Student: The target is a nucleotidyltransferase domain-containing protein from Bacteroidota: MFGLKDSDIEAMNHVLRAFPGIEEAVIFGSRAMGNYRRGSDVDIALFGEGVDVDTAQKVAWQLNEETLMPYRFDVLSYANISNPDLRDHIRRVGLTLYSTNPHRIAGEPVEEYLKSK

The starting nanobody, numbered sequentially along its chain, is: QVQLVESGGGLVQAGGSLRLSCAASGSISNIDSMGWYRQAPGKERELVAAIKRRGFTLYADSVKGRFTISRDNAKNTVYLQMNSLKPEDTAVYYCNFIDRDDSSGYRDYYDYWGKGTPVTVSS

Structure prediction before any mutation:
Amino acid sequence: MFGLKDSDIEAMNHVLRAFPGIEEAVIFGSRAMGNYRRGSDVDIALFGEGVDVDTAQKVAWQLNEETLMPYRFDVLSYANISNPDLRDHIRRVGLTLYSTNPHRIAGEPVEEYLKSK
Amino acid sequence: QVQLVESGGGLVQAGGSLRLSCAASGSISNIDSMGWYRQAPGKERELVAAIKRRGFTLYADSVKGRFTISRDNAKNTVYLQMNSLKPEDTAVYYCNFIDRDDSSGYRDYYDYWGKGTPVTVSS
Repeated sequence: MFGLKDSDIEAMNHVLRAFPGIEEAVIFGSRAMGNYRRGSDVDIALFGEGVDVDTAQKVAWQLNEETLMPYRFDVLSYANISNPDLRDHIRRVGLTLYSTNPHRIAGEPVEEYLKSK
Repeated sequence: QVQLVESGGGLVQAGGSLRLSCAASGSISNIDSMGWYRQAPGKERELVAAIKRRGFTLYADSVKGRFTISRDNAKNTVYLQMNSLKPEDTAVYYCNFIDRDDSSGYRDYYDYWGKGTPVTVSS
């Protein structure tokens, strides 16, 4: 899924679970669109009350520096994105990686999450 | 072209110690991680220890407290100090480097693997 190994996704979820404010983490960019390459960046948008730029930076640090995954991770707080084209891109193509809602499954469109809010 | 050369393996009594070394020859400039894996006969290769570019270390649960990974970045060399060795540690030990290519326009990564150095721990 997303051109990532199951062990990669498990390592990512382990990091994400350490941040209780994160309600949803969403893959966007090439790995959501399916036009990725082996070494493509992993682009993640975080959702949840209190999920700010500092939270996104801490998640990025752990993924980039404290795991063995060879990818570059770009992590954003969705609430703090000012660029409307980027917000629109995430809405159109974003796919759930991680959710605290037991009814949400990885690979589901983020638009379904956003409509329920 | 990059080659990895392991050394330091051999036969040792249980409770003993060994120090493995692995040096890269050739041009390698953007190391993302260095590590040690092992494979015993009939088993899959498993991670033993790794060190990430900014110093984060990771160990298999089976070796925590007994093995220590270290490196010399100036020499592109990684080490594994193996103390309190057990017969269960018997395996071929392989070093692994991940080199990350941050070239303009594309990101990619390359794994390099050593040929392996056998370690036998007798009871």

Tutor: Every structure and outcome here comes from comparing computed predictions, not from measurement.

Student: I'm tempted to drop Lys52Pro/Tyr109Phe. Would I miss a better predicted binder?

Tutor: No, predicted binding declines sharply. In CDR2, Lys52 hydrogen-bonds to the backbone of target Thr67 and Met69, while Tyr109 in CDR3 rests against target Arg38, Gly39, Pro70 and Tyr71. The variant has no reliable placement. Proline cannot replace lysine's bonds, but the lost tyrosine hydroxyl may also matter.

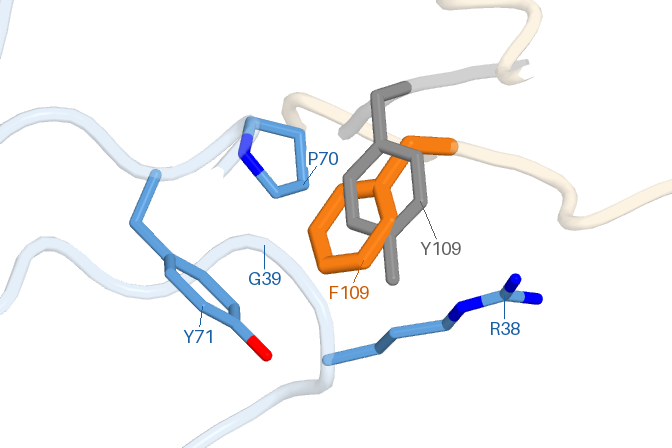
Tyr109Phe, with the old side chain gray, the new one orange, and target Arg38, Gly39, Pro70 and Tyr71 blue. Here and below, any dashes link polar atoms that lie close in one sampled model; the text counts only contacts that most of the models share.

Student: Does Arg53Asp/Arg100Leu/Arg107Thr give better predicted affinity than the parent sequence?

Tutor: No, far poorer, with no trustworthy pose. Binder Arg107 forms a salt bridge with target Asp41, while the other two arginines only graze the target. Removing three positive charges together leaves the cause unclear.

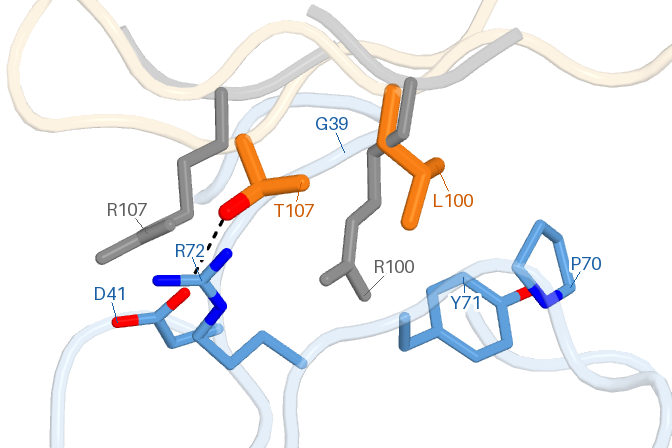
Arg107Thr and Arg100Leu near target Asp41, Pro70 and Arg72.

Student: Does Arg107Tyr/Asp108Glu weaken or strengthen the modelled association?

Tutor: It strengthens it, and this variant becomes the parent sequence. Arg107 pairs with target Asp41 but sits near the like charge of target Arg72. Tyrosine instead lies against target Gly39, Pro70, Tyr71 and Arg72, and hydrogen-bonds to Pro70's backbone. That neutral ring plausibly outweighs the lost salt bridges, including the one from binder Asp108 to target Arg38.

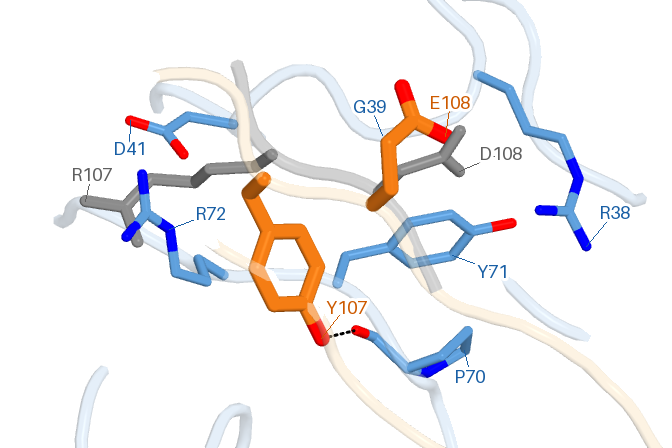
Arg107Tyr and Asp108Glu near target Arg38, Asp41, Pro70 and Arg72.

Student: Would skipping Arg54Asn/Ser104Thr mean missing a predicted improvement?

Tutor: No, predicted binding declines. Arg54 in CDR2 touches target Trp61 and forms a salt bridge with target Glu65; the shorter, neutral asparagine offers only a hydrogen bond to Glu65. Binder Lys52 also shifts its contacts, while position 104 makes no lasting contact either way.

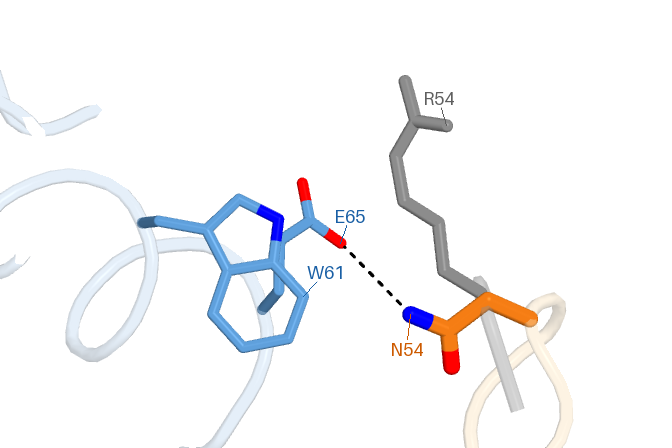
Arg54Asn beside target Trp61 and Glu65.

Student: Is affinity expected to improve with Tyr106Met/Tyr109Arg?

Tutor: No, it is predicted to be much poorer, with no dependable pose. Tyr106 leans on and hydrogen-bonds to target Arg37, and Tyr109 covers the patch around target Arg38. Losing both rings while adding positive charge near those arginines is a likely cause.

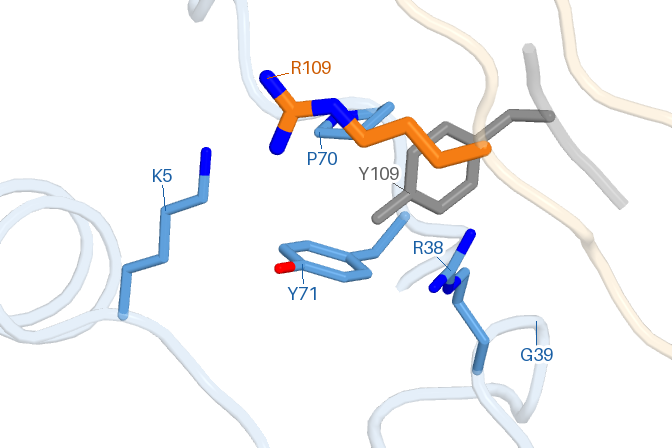
Tyr109Arg near target Lys5, Arg38, Pro70 and Tyr71.

Student: Which way does Arg53Gln/Tyr109Leu move the predicted association?

Tutor: It weakens it greatly. Gln53 loses the salt bridge that Arg53 now makes with target Glu65. Leu109 touches the same target residues as tyrosine, but the backbone hydrogen bond to target Arg38 disappears. Either loss could contribute.

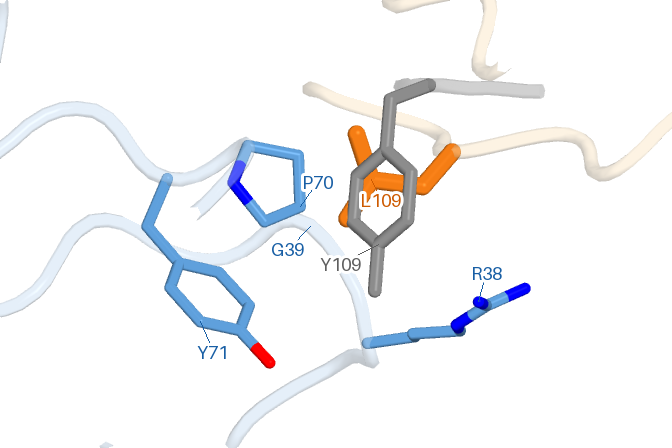
Tyr109Leu against target Arg38, Gly39, Pro70 and Tyr71.

Student: If I drop Lys52Thr/Tyr107Gly/Glu108Asp, do I lose a better predicted binder?

Tutor: No, computed binding falls steeply, and the placement becomes uncertain. Threonine is probably too short for Lys52's bonds to the target backbone, and glycine removes the ring lying on target Pro70 and Arg72. Restoring binder Asp108 does not compensate.

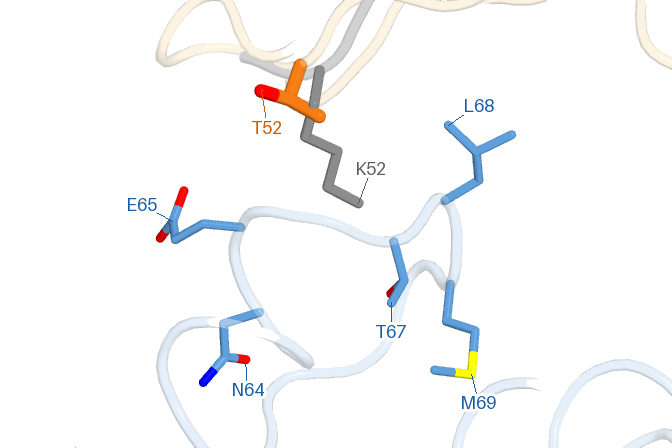
Lys52Thr beside target Glu65, Thr67 and Met69.

Student: Does Arg54Asn/Tyr107Arg beat the parent sequence in predicted affinity?

Tutor: No, it comes out poorer. Arg107 regains the salt bridge to target Asp41, but again approaches target Arg72 and gives up tyrosine's contacts with target Pro70. Asn54 hydrogen-bonds to target Glu65, which loses its salt bridges to binder positions 53 and 54.

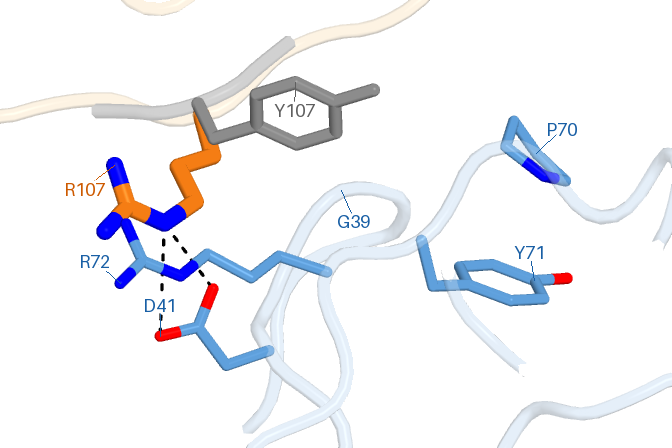
Tyr107Arg near target Asp41, Pro70 and Arg72.

Student: Does Ser33Val/Arg54Asn/Leu58Lys loosen or tighten the modelled association?

Tutor: It tightens it, giving a new parent sequence. Asn54 now hydrogen-bonds to both the backbone and side chain of target Glu65. Val33 in CDR1 brushes target Leu68, Lys58 keeps leucine's contact with it, and binder Phe56 gains contacts with target Thr67 and Leu68. Since Arg54Asn also appears in poorer variants, its value may depend on the accompanying changes.

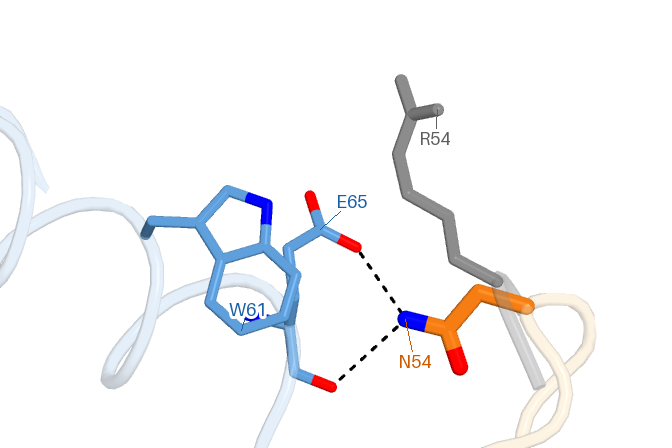
Arg54Asn with target Trp61 and Glu65.

Student: Would leaving out Asp102Glu/Ser104Thr cost me a predicted gain?

Tutor: No, predicted binding drops. Asp102 in CDR3 pairs with target Arg72, but glutamate misses that salt bridge in this variant, and binder Tyr107 also loses contact with that arginine. Thr104 has no stable target partner, so any effect of it is probably indirect.

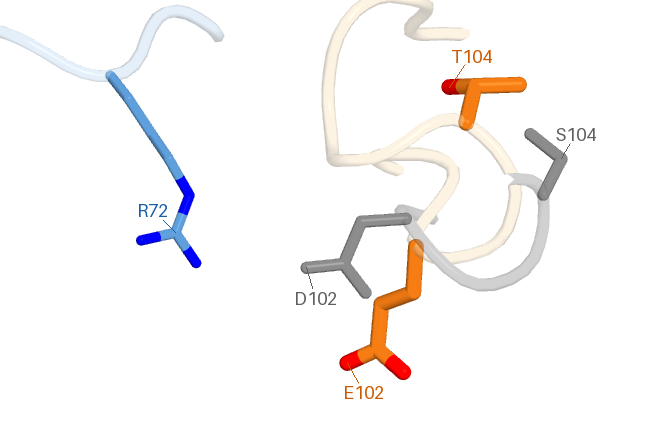
Asp102Glu and Ser104Thr with target Arg72.

Student: Does Thr57Ile/Asp99Glu/Asp102Glu offer better computed affinity?

Tutor: Yes, it does, and it becomes the parent sequence. Here Glu102 keeps the salt bridge to target Arg72, so glutamate can fit, and binder Arg100 gains a hydrogen bond to the backbone of target Pro70. Positions 57 and 99 make no lasting target contact before or after, so the contacts don't reveal which change helps.

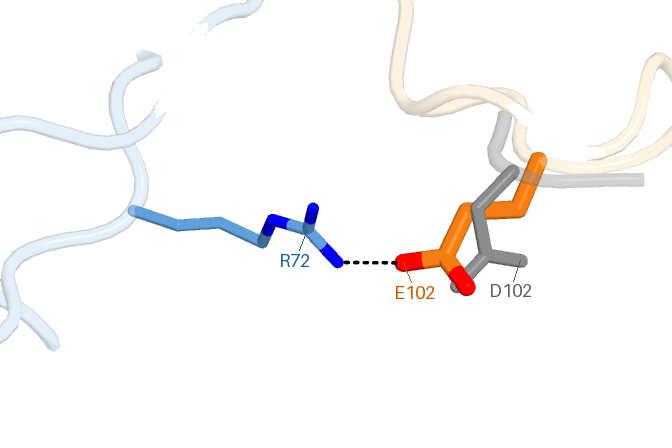
Asp102Glu beside target Arg72.

Student: Is Asp32Leu/Asp111Glu predicted to weaken or strengthen the association?

Tutor: To weaken it. Leu32 in CDR1 newly reaches target Pro70, and Glu111 in CDR3 gains a salt bridge with target Lys5. However, binder Tyr107 loses its hydrogen bond to target Pro70 and its contact with Gly39. The new contacts may displace more useful ones.

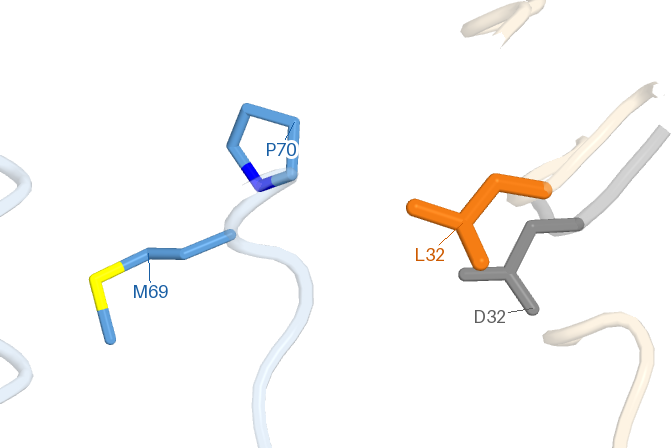
Asp32Leu near target Met69 and Pro70.

Student: Suppose I discard Ile98Val/Tyr106Arg/Tyr107Phe. Am I missing a better predicted binder?

Tutor: No, it is expected to bind about the same, so the parent sequence stays. Phe107 cannot hydrogen-bond to target Pro70 but rests against it, Gly39 and Arg72, suggesting the ring does much of the work. Arg106 still touches target Arg37 despite their like charges, and Val98 remains peripheral.

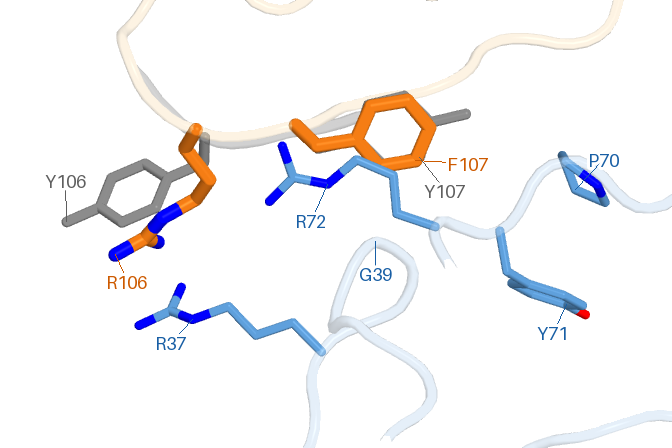
Tyr107Phe and Tyr106Arg near target Arg37, Pro70 and Arg72.

Student: Does Asp32Leu/Ser104Thr raise the predicted affinity?

Tutor: No, it lowers it greatly. Again Leu32 meets target Pro70 while binder Tyr107 loses its hydrogen bond there, hinting at competition for that spot. Thr104 still has no steady partner, and the contacts don't explain the size of the fall.

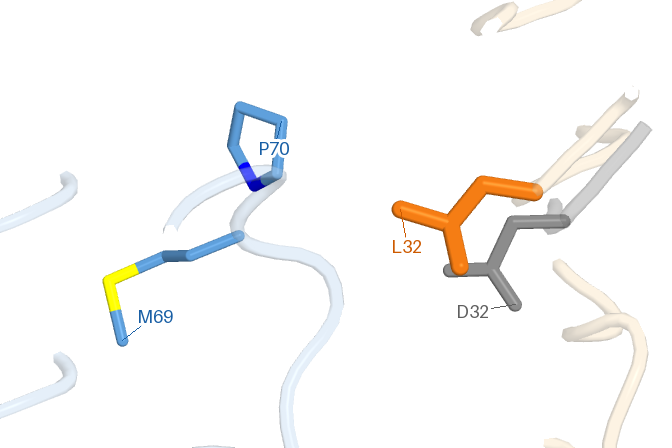
Asp32Leu beside target Met69 and Pro70.

Student: Is the modelled association stronger or weaker with Asn54Tyr/Phe56Lys/Tyr107Glu?

Tutor: Far weaker, with no convincing pose. The changes remove the amide bonded to target Glu65, the ring spanning target Glu66 to Leu68, and the ring against target Gly39 and Arg72. Charged side chains probably replace those flat surfaces poorly, though no change is isolated.

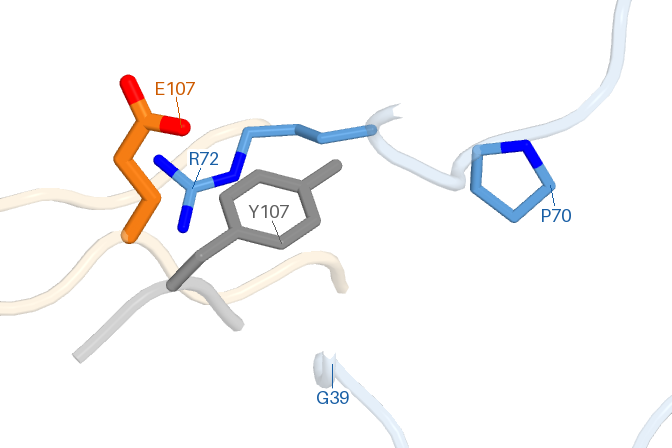
Tyr107Glu, laid onto the parent sequence's pose, near target Gly39, Pro70 and Arg72.

Student: Would dropping Arg100Leu/Tyr107Met/Tyr109Leu forfeit a predicted improvement?

Tutor: No, predicted binding declines sharply. Leu100 and Met107 both lose hydrogen bonds to the backbone of target Pro70, and binder Glu102 parts from target Arg72. Leu109 keeps tyrosine's contacts here, so the visible losses lie mainly around the other changes.

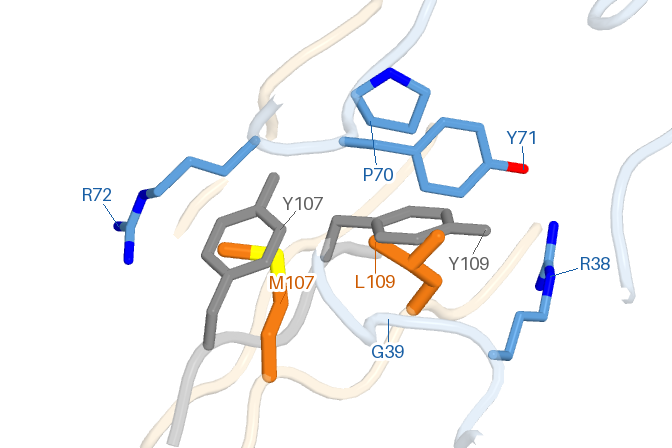
Tyr109Leu and Tyr107Met near target Arg38, Gly39, Pro70 and Arg72.

Student: Which design comes out best overall?

Tutor: The one combining Arg107Tyr/Asp108Glu, Ser33Val/Arg54Asn/Leu58Lys and Thr57Ile/Asp99Glu/Asp102Glu. It has a confidently modelled interface and is predicted to bind far better than the start: QVQLVESGGGLVQAGGSLRLSCAASGSISNIDVMGWYRQAPGKERELVAAIKRNGFIKYADSVKGRFTISRDNAKNTVYLQMNSLKPEDTAVYYCNFIERDESSGYYEYYDYWGKGTPVTVSS

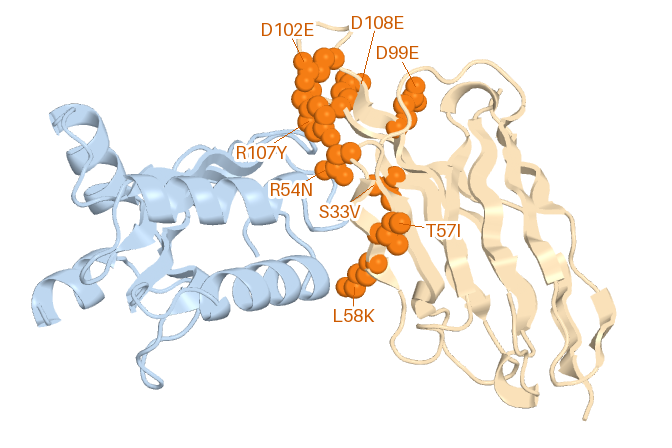
The final complex, with the target pale blue, the binder pale orange and the changed side chains as orange spheres.

Student: So what does this target want from a binder?

Tutor: The predictions favor aromatic rings against its loops and hydrogen bonds to its backbone. In CDR3, that means tyrosine at 109, tyrosine or perhaps phenylalanine at 107, Arg100 reaching target Pro70, and an acidic residue at 102 facing target Arg72. Position 106 seems more tolerant.

In CDR2, they favor Lys52 bonding to the backbone of target Asn64 and Thr67, and Asn54 engaging target Glu65 when binder Val33 and Lys58 accompany it. Binder Ala50, Phe56 and framework Leu47 give target Leu68 nonpolar neighbors.

They disfavor variants that replace Lys52 or Tyr109, remove the ring at 56 or 107, or introduce Leu32 or Thr104. Because these changes always come in combinations, each preference remains an inference.